The starting design is a 120-residue nanobody that sits against phosphoribosyl-AMP cyclohydrolase, using its framework as well as its three CDR loops. Every structure and binding outcome described here is computed, not measured.

Target sequence: MTHPVITAARFNEAGLIPAIAQQHDTGEVLMMAWMNAESIAESLSTGQVCYFSRSRGKLWRKGESSGHVQRLVEMRLDCDGDTLLLLVEQTGPACHTGAHNCFFRRVTKDGLEEIA

Starting nanobody: EVQLVESGGGLVQAGGSLRLSCAASGFTSDDTIMYWYRQAPGKEREWVAAINTGGITLYADSVKGRFTISRDNSKNTVYLQMNSLKPEDTAVYYCNVYERRDGRIIGDYWGQGTQVTVSS

Predicted complex (target, then binder):
Amino acid sequence: MTHPVITAARFNEAGLIPAIAQQHDTGEVLMMAWMNAESIAESLSTGQVCYFSRSRGKLWRKGESSGHVQRLVEMRLDCDGDTLLLLVEQTGPACHTGAHNCFFRRVTKDGLEEIA
Amino acid sequence: EVQLVESGGGLVQAGGSLRLSCAASGFTSDDTIMYWYRQAPGKEREWVAAINTGGITLYADSVKGRFTISRDNSKNTVYLQMNSLKPEDTAVYYCNVYERRDGRIIGDYWGQGTQVTVSS
Repeated sequence: MTHPVITAARFNEAGLIPAIAQQHDTGEVLMMAWMNAESIAESLSTGQVCYFSRSRGKLWRKGESSGHVQRLVEMRLDCDGDTLLLLVEQTGPACHTGAHNCFFRRVTKDGLEEIA
Repeated sequence: EVQLVESGGGLVQAGGSLRLSCAASGFTSDDTIMYWYRQAPGKEREWVAAINTGGITLYADSVKGRFTISRDNSKNTVYLQMNSLKPEDTAVYYCNVYERRDGRIIGDYWGQGTQVTVSS
């Protein structure tokens, strides 16, 4: 049975919707990635966030290799239906570089500066 | 009050097996996701396996094919059958339960852990 969120979502031409992961208790924005209908359904069923990797063309179960999963606390669809917000409990770093979140490069007047 | 009690840990030779159990009680919802985590000395706690009420399972890559998570809903108990154990499986293993209602987390409960030591 298809969850109503999948019917309400406005997927792009590739069948994808952007999803923002936010740490549920601190409000820290952790990362953004893409989901399709299958990854949404798996995330809701299992309580562990599953994305869709555009570069690999397949489901990406966050933390499956590293052990640093995102446990889904709540999923929200935005007012236009074209973006998901994932309130998660992130254990360990969210970013493949080891950073706690993927937004660690500050845009300055003259370039990019890493946030410590 | 929700309570989780792990058992079944111990010392085992590499290649051996252990079966962990976690008896849970006190939930107000029948929608739970049961997890095993582990923490090796000097390392962060890491996810091992998950199982939802309907029996759908997920495994970390490091344990696929060797570990099996299962649950008995009538006893509110989750199990981890660990086969072909390796020294790198040495850790404190924690039972964890996400209690949900209407798709939202209403509780997140942790056991005290059980030690698993795999000698080479």

Residues are numbered sequentially along each chain, not by an antibody scheme. Binder residues Y35, Y37, N96, Y98 and D108 gather around R71 on a target strand, and the binder's I105 rests on nearby V73. The binder's I33, N52, L58 and R100 meet a target helix at L44, S45 and T46. From the framework, W47 lies against target Q48 and V69, while D61 and K64 engage the target loop around E64.

The first step is D108N in CDR3. With the starting design as the point of comparison, the predicted binding outcome is a large loss. D108 forms a salt bridge with target R71, although it also sits near the like charge of target E89. Asparagine removes attraction and repulsion together, and the variant has no reliable bound pose, which suggests that the attraction matters more.

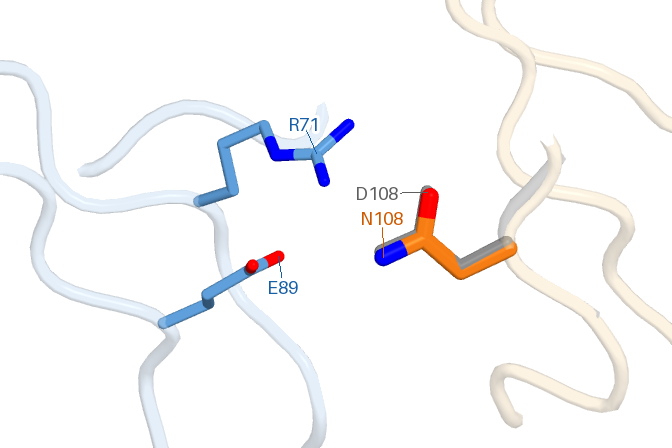
D108N laid onto the starting pose, with the old side chain in gray, the new one in orange and target R71 and E89 in blue. Dashes in these pictures mark polar contacts in a single prediction; some don't hold up in repeat predictions, and the text doesn't count them.

Introducing Y35W into CDR1 sharply lowers predicted affinity. The tyrosine lies against target Q48 and R71. Tryptophan's larger ring system may not fit there, though the modelled complex is too uncertain to show it.

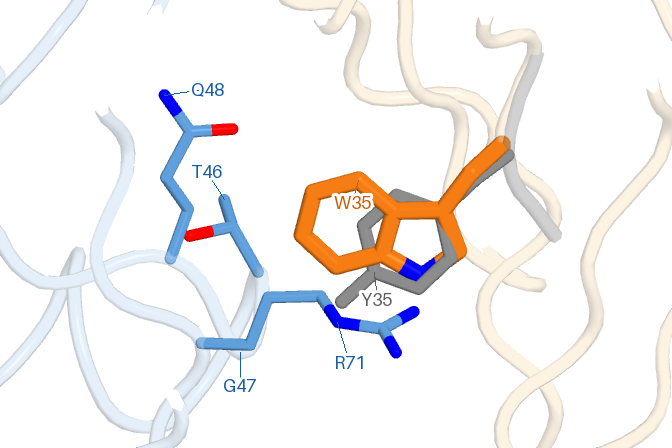
Y35W beside target T46, G47, Q48 and R71.

Next comes G103L/D108N, both in CDR3, and computed binding is greatly diminished. G103 only grazes target V73, and the variant cannot be placed with confidence. Since giving up the charge that pairs with target R71 is already costly alone, this step says little about the leucine.

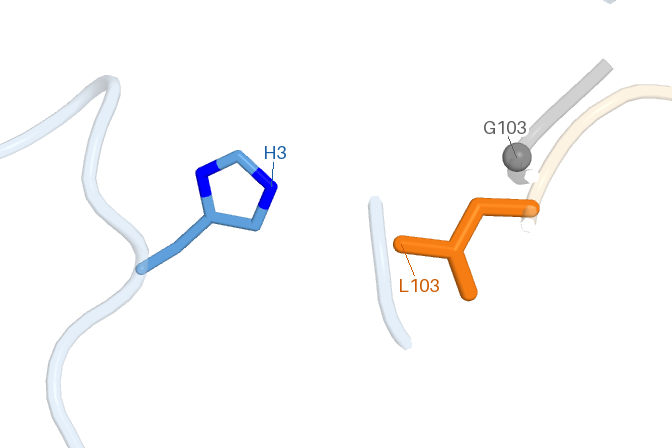
G103L laid onto the starting pose, with target H3.

For I105R, also in CDR3, the predicted verdict is an improved binder. Isoleucine simply leans on target V73. Arginine keeps that contact and adds a backbone-to-backbone hydrogen bond with it, a hydrogen bond to target H24 and a salt bridge with target E89. Meanwhile, the binder's Y98 moves its hydrogen bond from E89 to the backbone of target L72. A long side chain with a polar tip seems to suit a hydrophobic patch with polar surroundings. This variant becomes the parent, the best design so far and the base for further mutations.

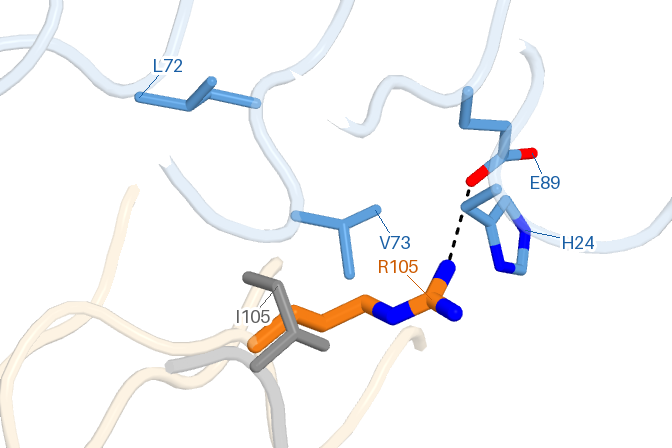
I105R with target H24, L72, V73 and E89.

D108N is now made on this parent, and the computed outcome is again a large loss. Without the aspartate's salt bridge to target R71, no dependable pose emerges. The contacts gained at binder position 105 apparently cannot compensate.

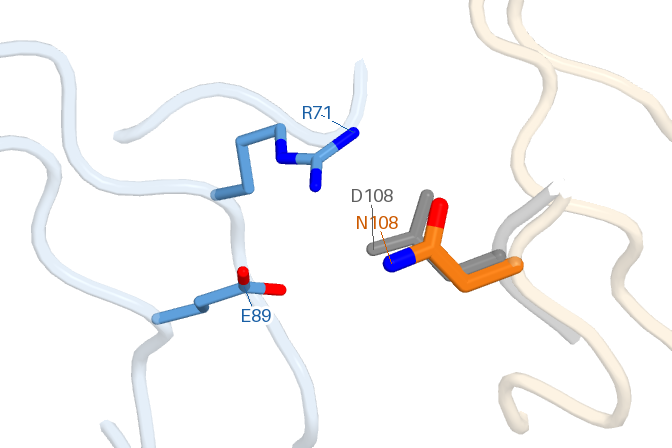
D108N laid onto the parent's pose, near target R71 and E89.

Putting R105D into the binder lowers its expected affinity drastically. The arginine engages target H24, V73 and E89, whereas the aspartate variant has no trustworthy placement. A likely reason is that a short acidic side chain gives up reach and brings negative charge toward E89.

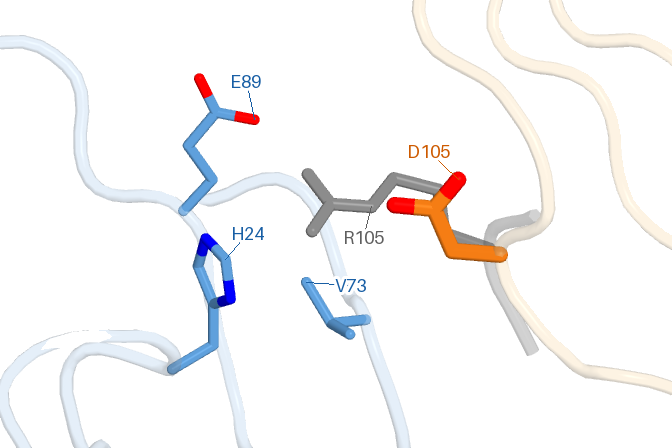
R105D laid onto the parent's pose, near target H24, V73 and E89.

The next step examines Y59M/Y98F, and modelled binding is enhanced. Position 59 in CDR2 hardly meets target E64 with either side chain. In CDR3, F98 gives up the hydrogen bond to the backbone of target L72, but its ring now covers V73 as well as R71 and L72. Elsewhere, target Q48 loses its packing with binder Y35 and its hydrogen bond with binder W47. Better seating of the ring on the strand is a plausible explanation, but neither mutation is tested alone. Both join I105R in the parent.

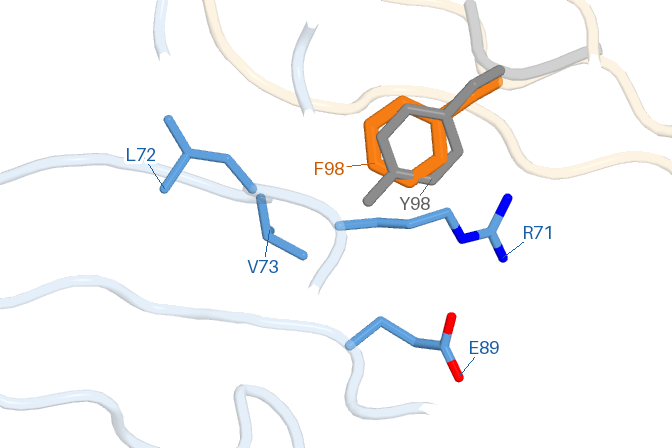
Y98F with target R71, L72, V73 and E89.

The L58G variant, altered in CDR2, is predicted to be a severely impaired binder. Leucine spans target T46 and Q48, while glycine makes no lasting contact. Binder Y35 and W47 regain their lost contacts with Q48, and W47 also reaches target E64. These seem a poor exchange for the leucine's packing, and glycine may loosen the backbone too.

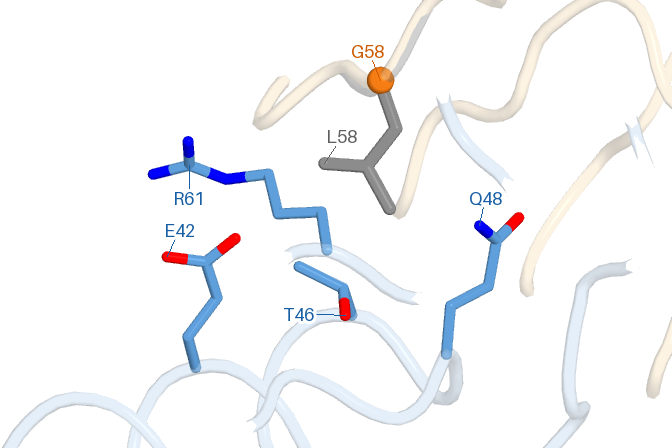
L58G with target E42, T46, Q48 and R61.

Compared with the parent, L58V/R100Y gives a large loss in predicted binding. The shorter valine still touches target T46 but no longer Q48. In CDR3, R100 hydrogen-bonds to the backbone of target L44 and S45, whereas tyrosine leaves that helix to pack against target L72 and bond to its backbone. Other contacts shift too: binder Y35 and Y37 gain hydrogen bonds, while binder N52 loses its bond to the S45 side chain. Either mutation, or both, could be responsible.

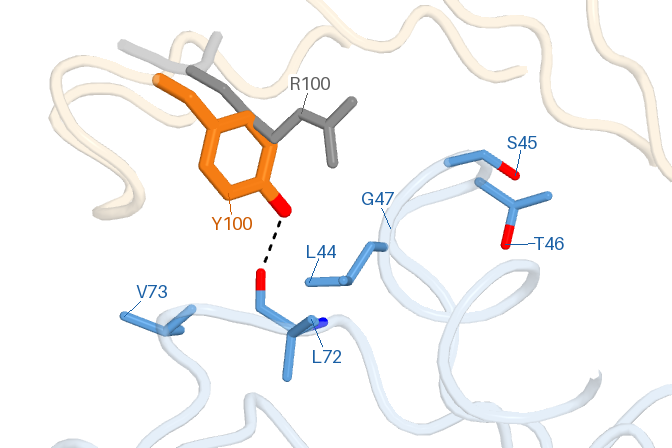
R100Y with target L44, S45, T46, G47, L72 and V73.

Introducing R105V lowers the computed affinity. In this parent, R105 no longer shows the salt bridge with target E89, but it still bonds to target H24. Valine loses that bond while keeping the packing and backbone hydrogen bond with target V73, and binder F98 slips off target L72 and V73. Like the original isoleucine, a branched hydrophobic residue appears less suited to this spot.

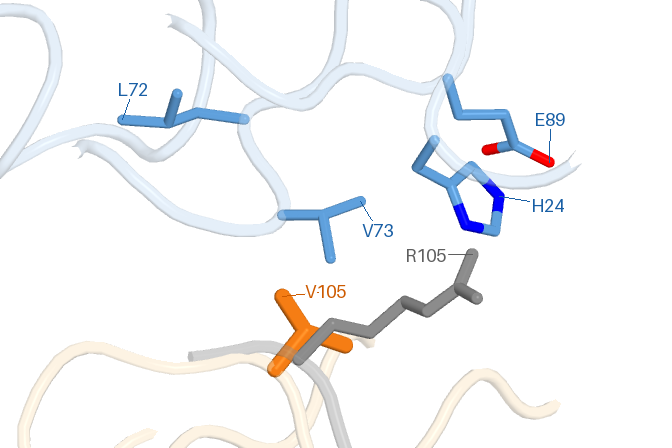
R105V with target H24, L72, V73 and E89.

Here G103L is examined on its own, and predicted binding is enhanced. Where glycine only brushes target V73, leucine settles against target L44, giving CDR3 a hydrophobic contact with the helix. The earlier G103L/D108N result therefore probably reflects D108N, although the parent differs. G103L is carried forward.

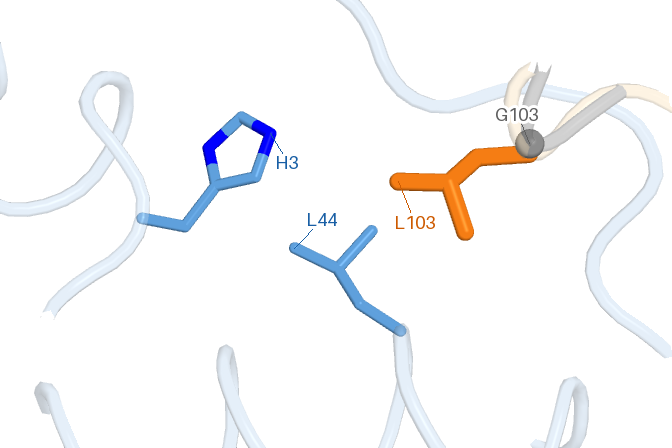
G103L with target H3 and L44.

For L58Y, the computed verdict is a much weaker binder. Tyrosine keeps the contact with target T46 but trades Q48 for E42. Binder Y35 shifts from target R71 toward T46 and Q48, binder F98 loses target V73, and binder R100 loses its bond to the backbone of target S45. The bulky ring seems to unsettle its neighbors, so leucine may be close to the size this position needs.

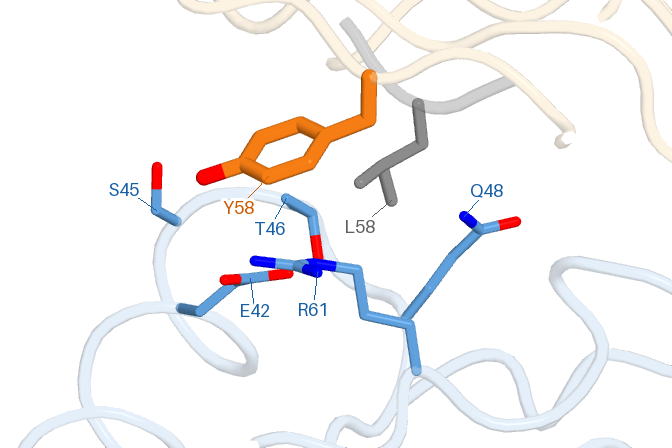
L58Y with target E42, S45, T46, Q48 and R61.

Set against the parent, R105Q is predicted to be a wash. Glutamine keeps the packing and backbone hydrogen bond with target V73 and drops the bond to target H24. Valine does the same yet fares worse, so that bond alone cannot explain the difference, and a positive charge looks optional. A flexible polar side chain that leaves binder F98 undisturbed may be enough. The parent keeps R105.

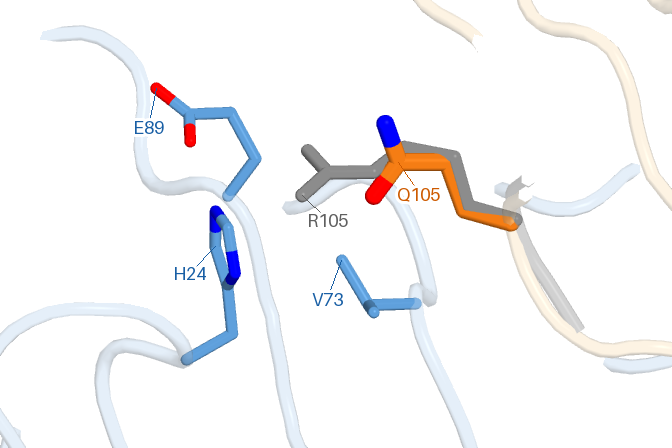
R105Q with target H24, V73 and E89.

Introducing L103M leaves the expected affinity about where it is. Methionine rests on target L44 as leucine does, suggesting that either hydrophobic side chain can serve. A salt bridge appears between binder R104 and target E74 without an evident benefit, and L103 stays.

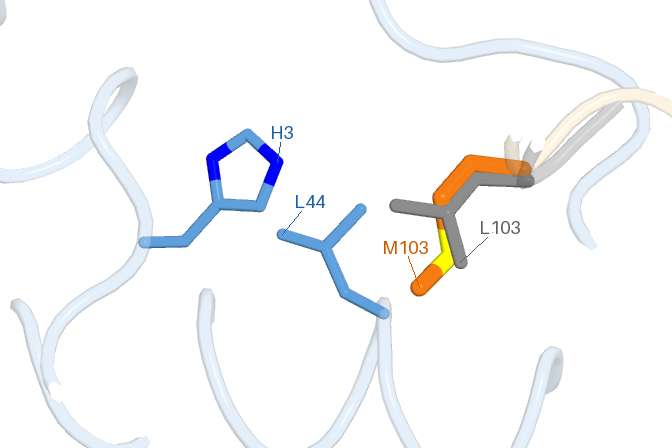
L103M with target H3 and L44.

With N52Y/N96S, modelled binding is greatly diminished. In CDR2, N52 hydrogen-bonds to the backbone and side chain of target S45, whereas tyrosine merely lies against it. In CDR3, serine preserves the hydrogen bond from position 96 to target R71, though binder F98 loses contact with target L72. The lost bonds to S45 are a natural suspect, but the two mutations are not separated.

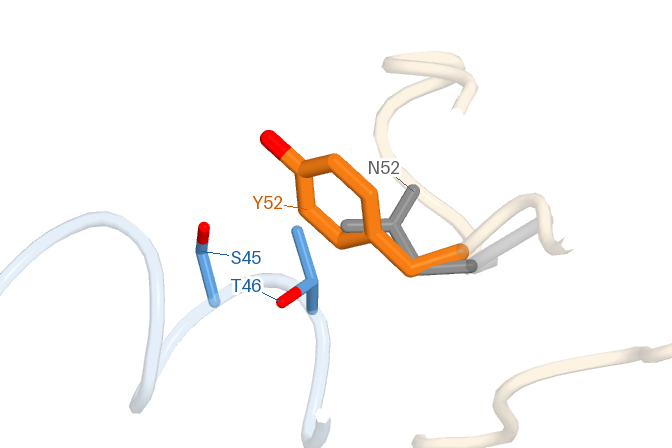
N52Y with target S45 and T46.

The predicted verdict on F98Y/R100N is a badly impaired binder. In the parent, F98 covers target R71, L72 and V73, and R100 reaches the backbone of target L44 and S45. The variant yields no convincing pose to compare. Tyrosine at 98 is compatible with a bound pose in earlier designs, so asparagine may be too short to reach the helix, but the restored hydroxyl could also contribute.

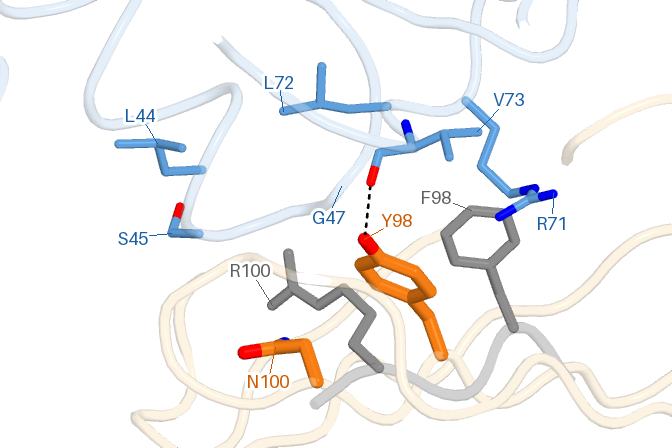
F98Y/R100N with target L44, S45, G47, R71, L72 and V73.

The best design overall is Y59M/Y98F/G103L/I105R. It is predicted to bind far better than the starting nanobody, and its interface is modelled with confidence.

Final sequence: EVQLVESGGGLVQAGGSLRLSCAASGFTSDDTIMYWYRQAPGKEREWVAAINTGGITLMADSVKGRFTISRDNSKNTVYLQMNSLKPEDTAVYYCNVFERRDLRRIGDYWGQGTQVTVSS

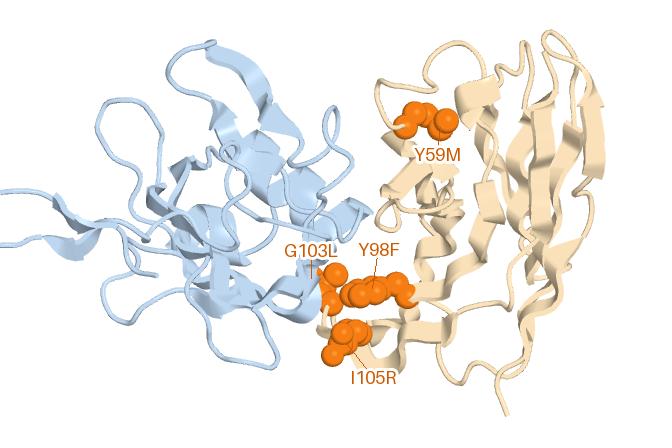
The whole final complex, with the target in pale blue, the binder in pale orange and the side chains that differ from the start as orange spheres.

The predictions favor a binder that surrounds target R71 while holding the nearby helix. Around R71, that means an acidic residue at binder position 108, tyrosine at 35, and hydrogen-bonding side chains at 37 and 96. Along the same strand, they favor phenylalanine at 98, whose gain is seen only together with Y59M, and a long polar residue such as arginine or glutamine at 105, over target V73.

At the helix, the preferred binder has leucine at 58, spanning target T46 and Q48, and leucine or methionine at 103, against target L44. It also keeps N52 and R100 bonded to the helix backbone, though the evidence for those comes from paired mutations. Binder I33, W47, D61 and K64 contribute contacts but are never varied.

The changes to avoid, by these predictions, are neutralizing binder position 108, enlarging 35 to tryptophan, putting glycine or tyrosine at 58, and placing an acid or, less severely, a branched hydrophobic residue at 105.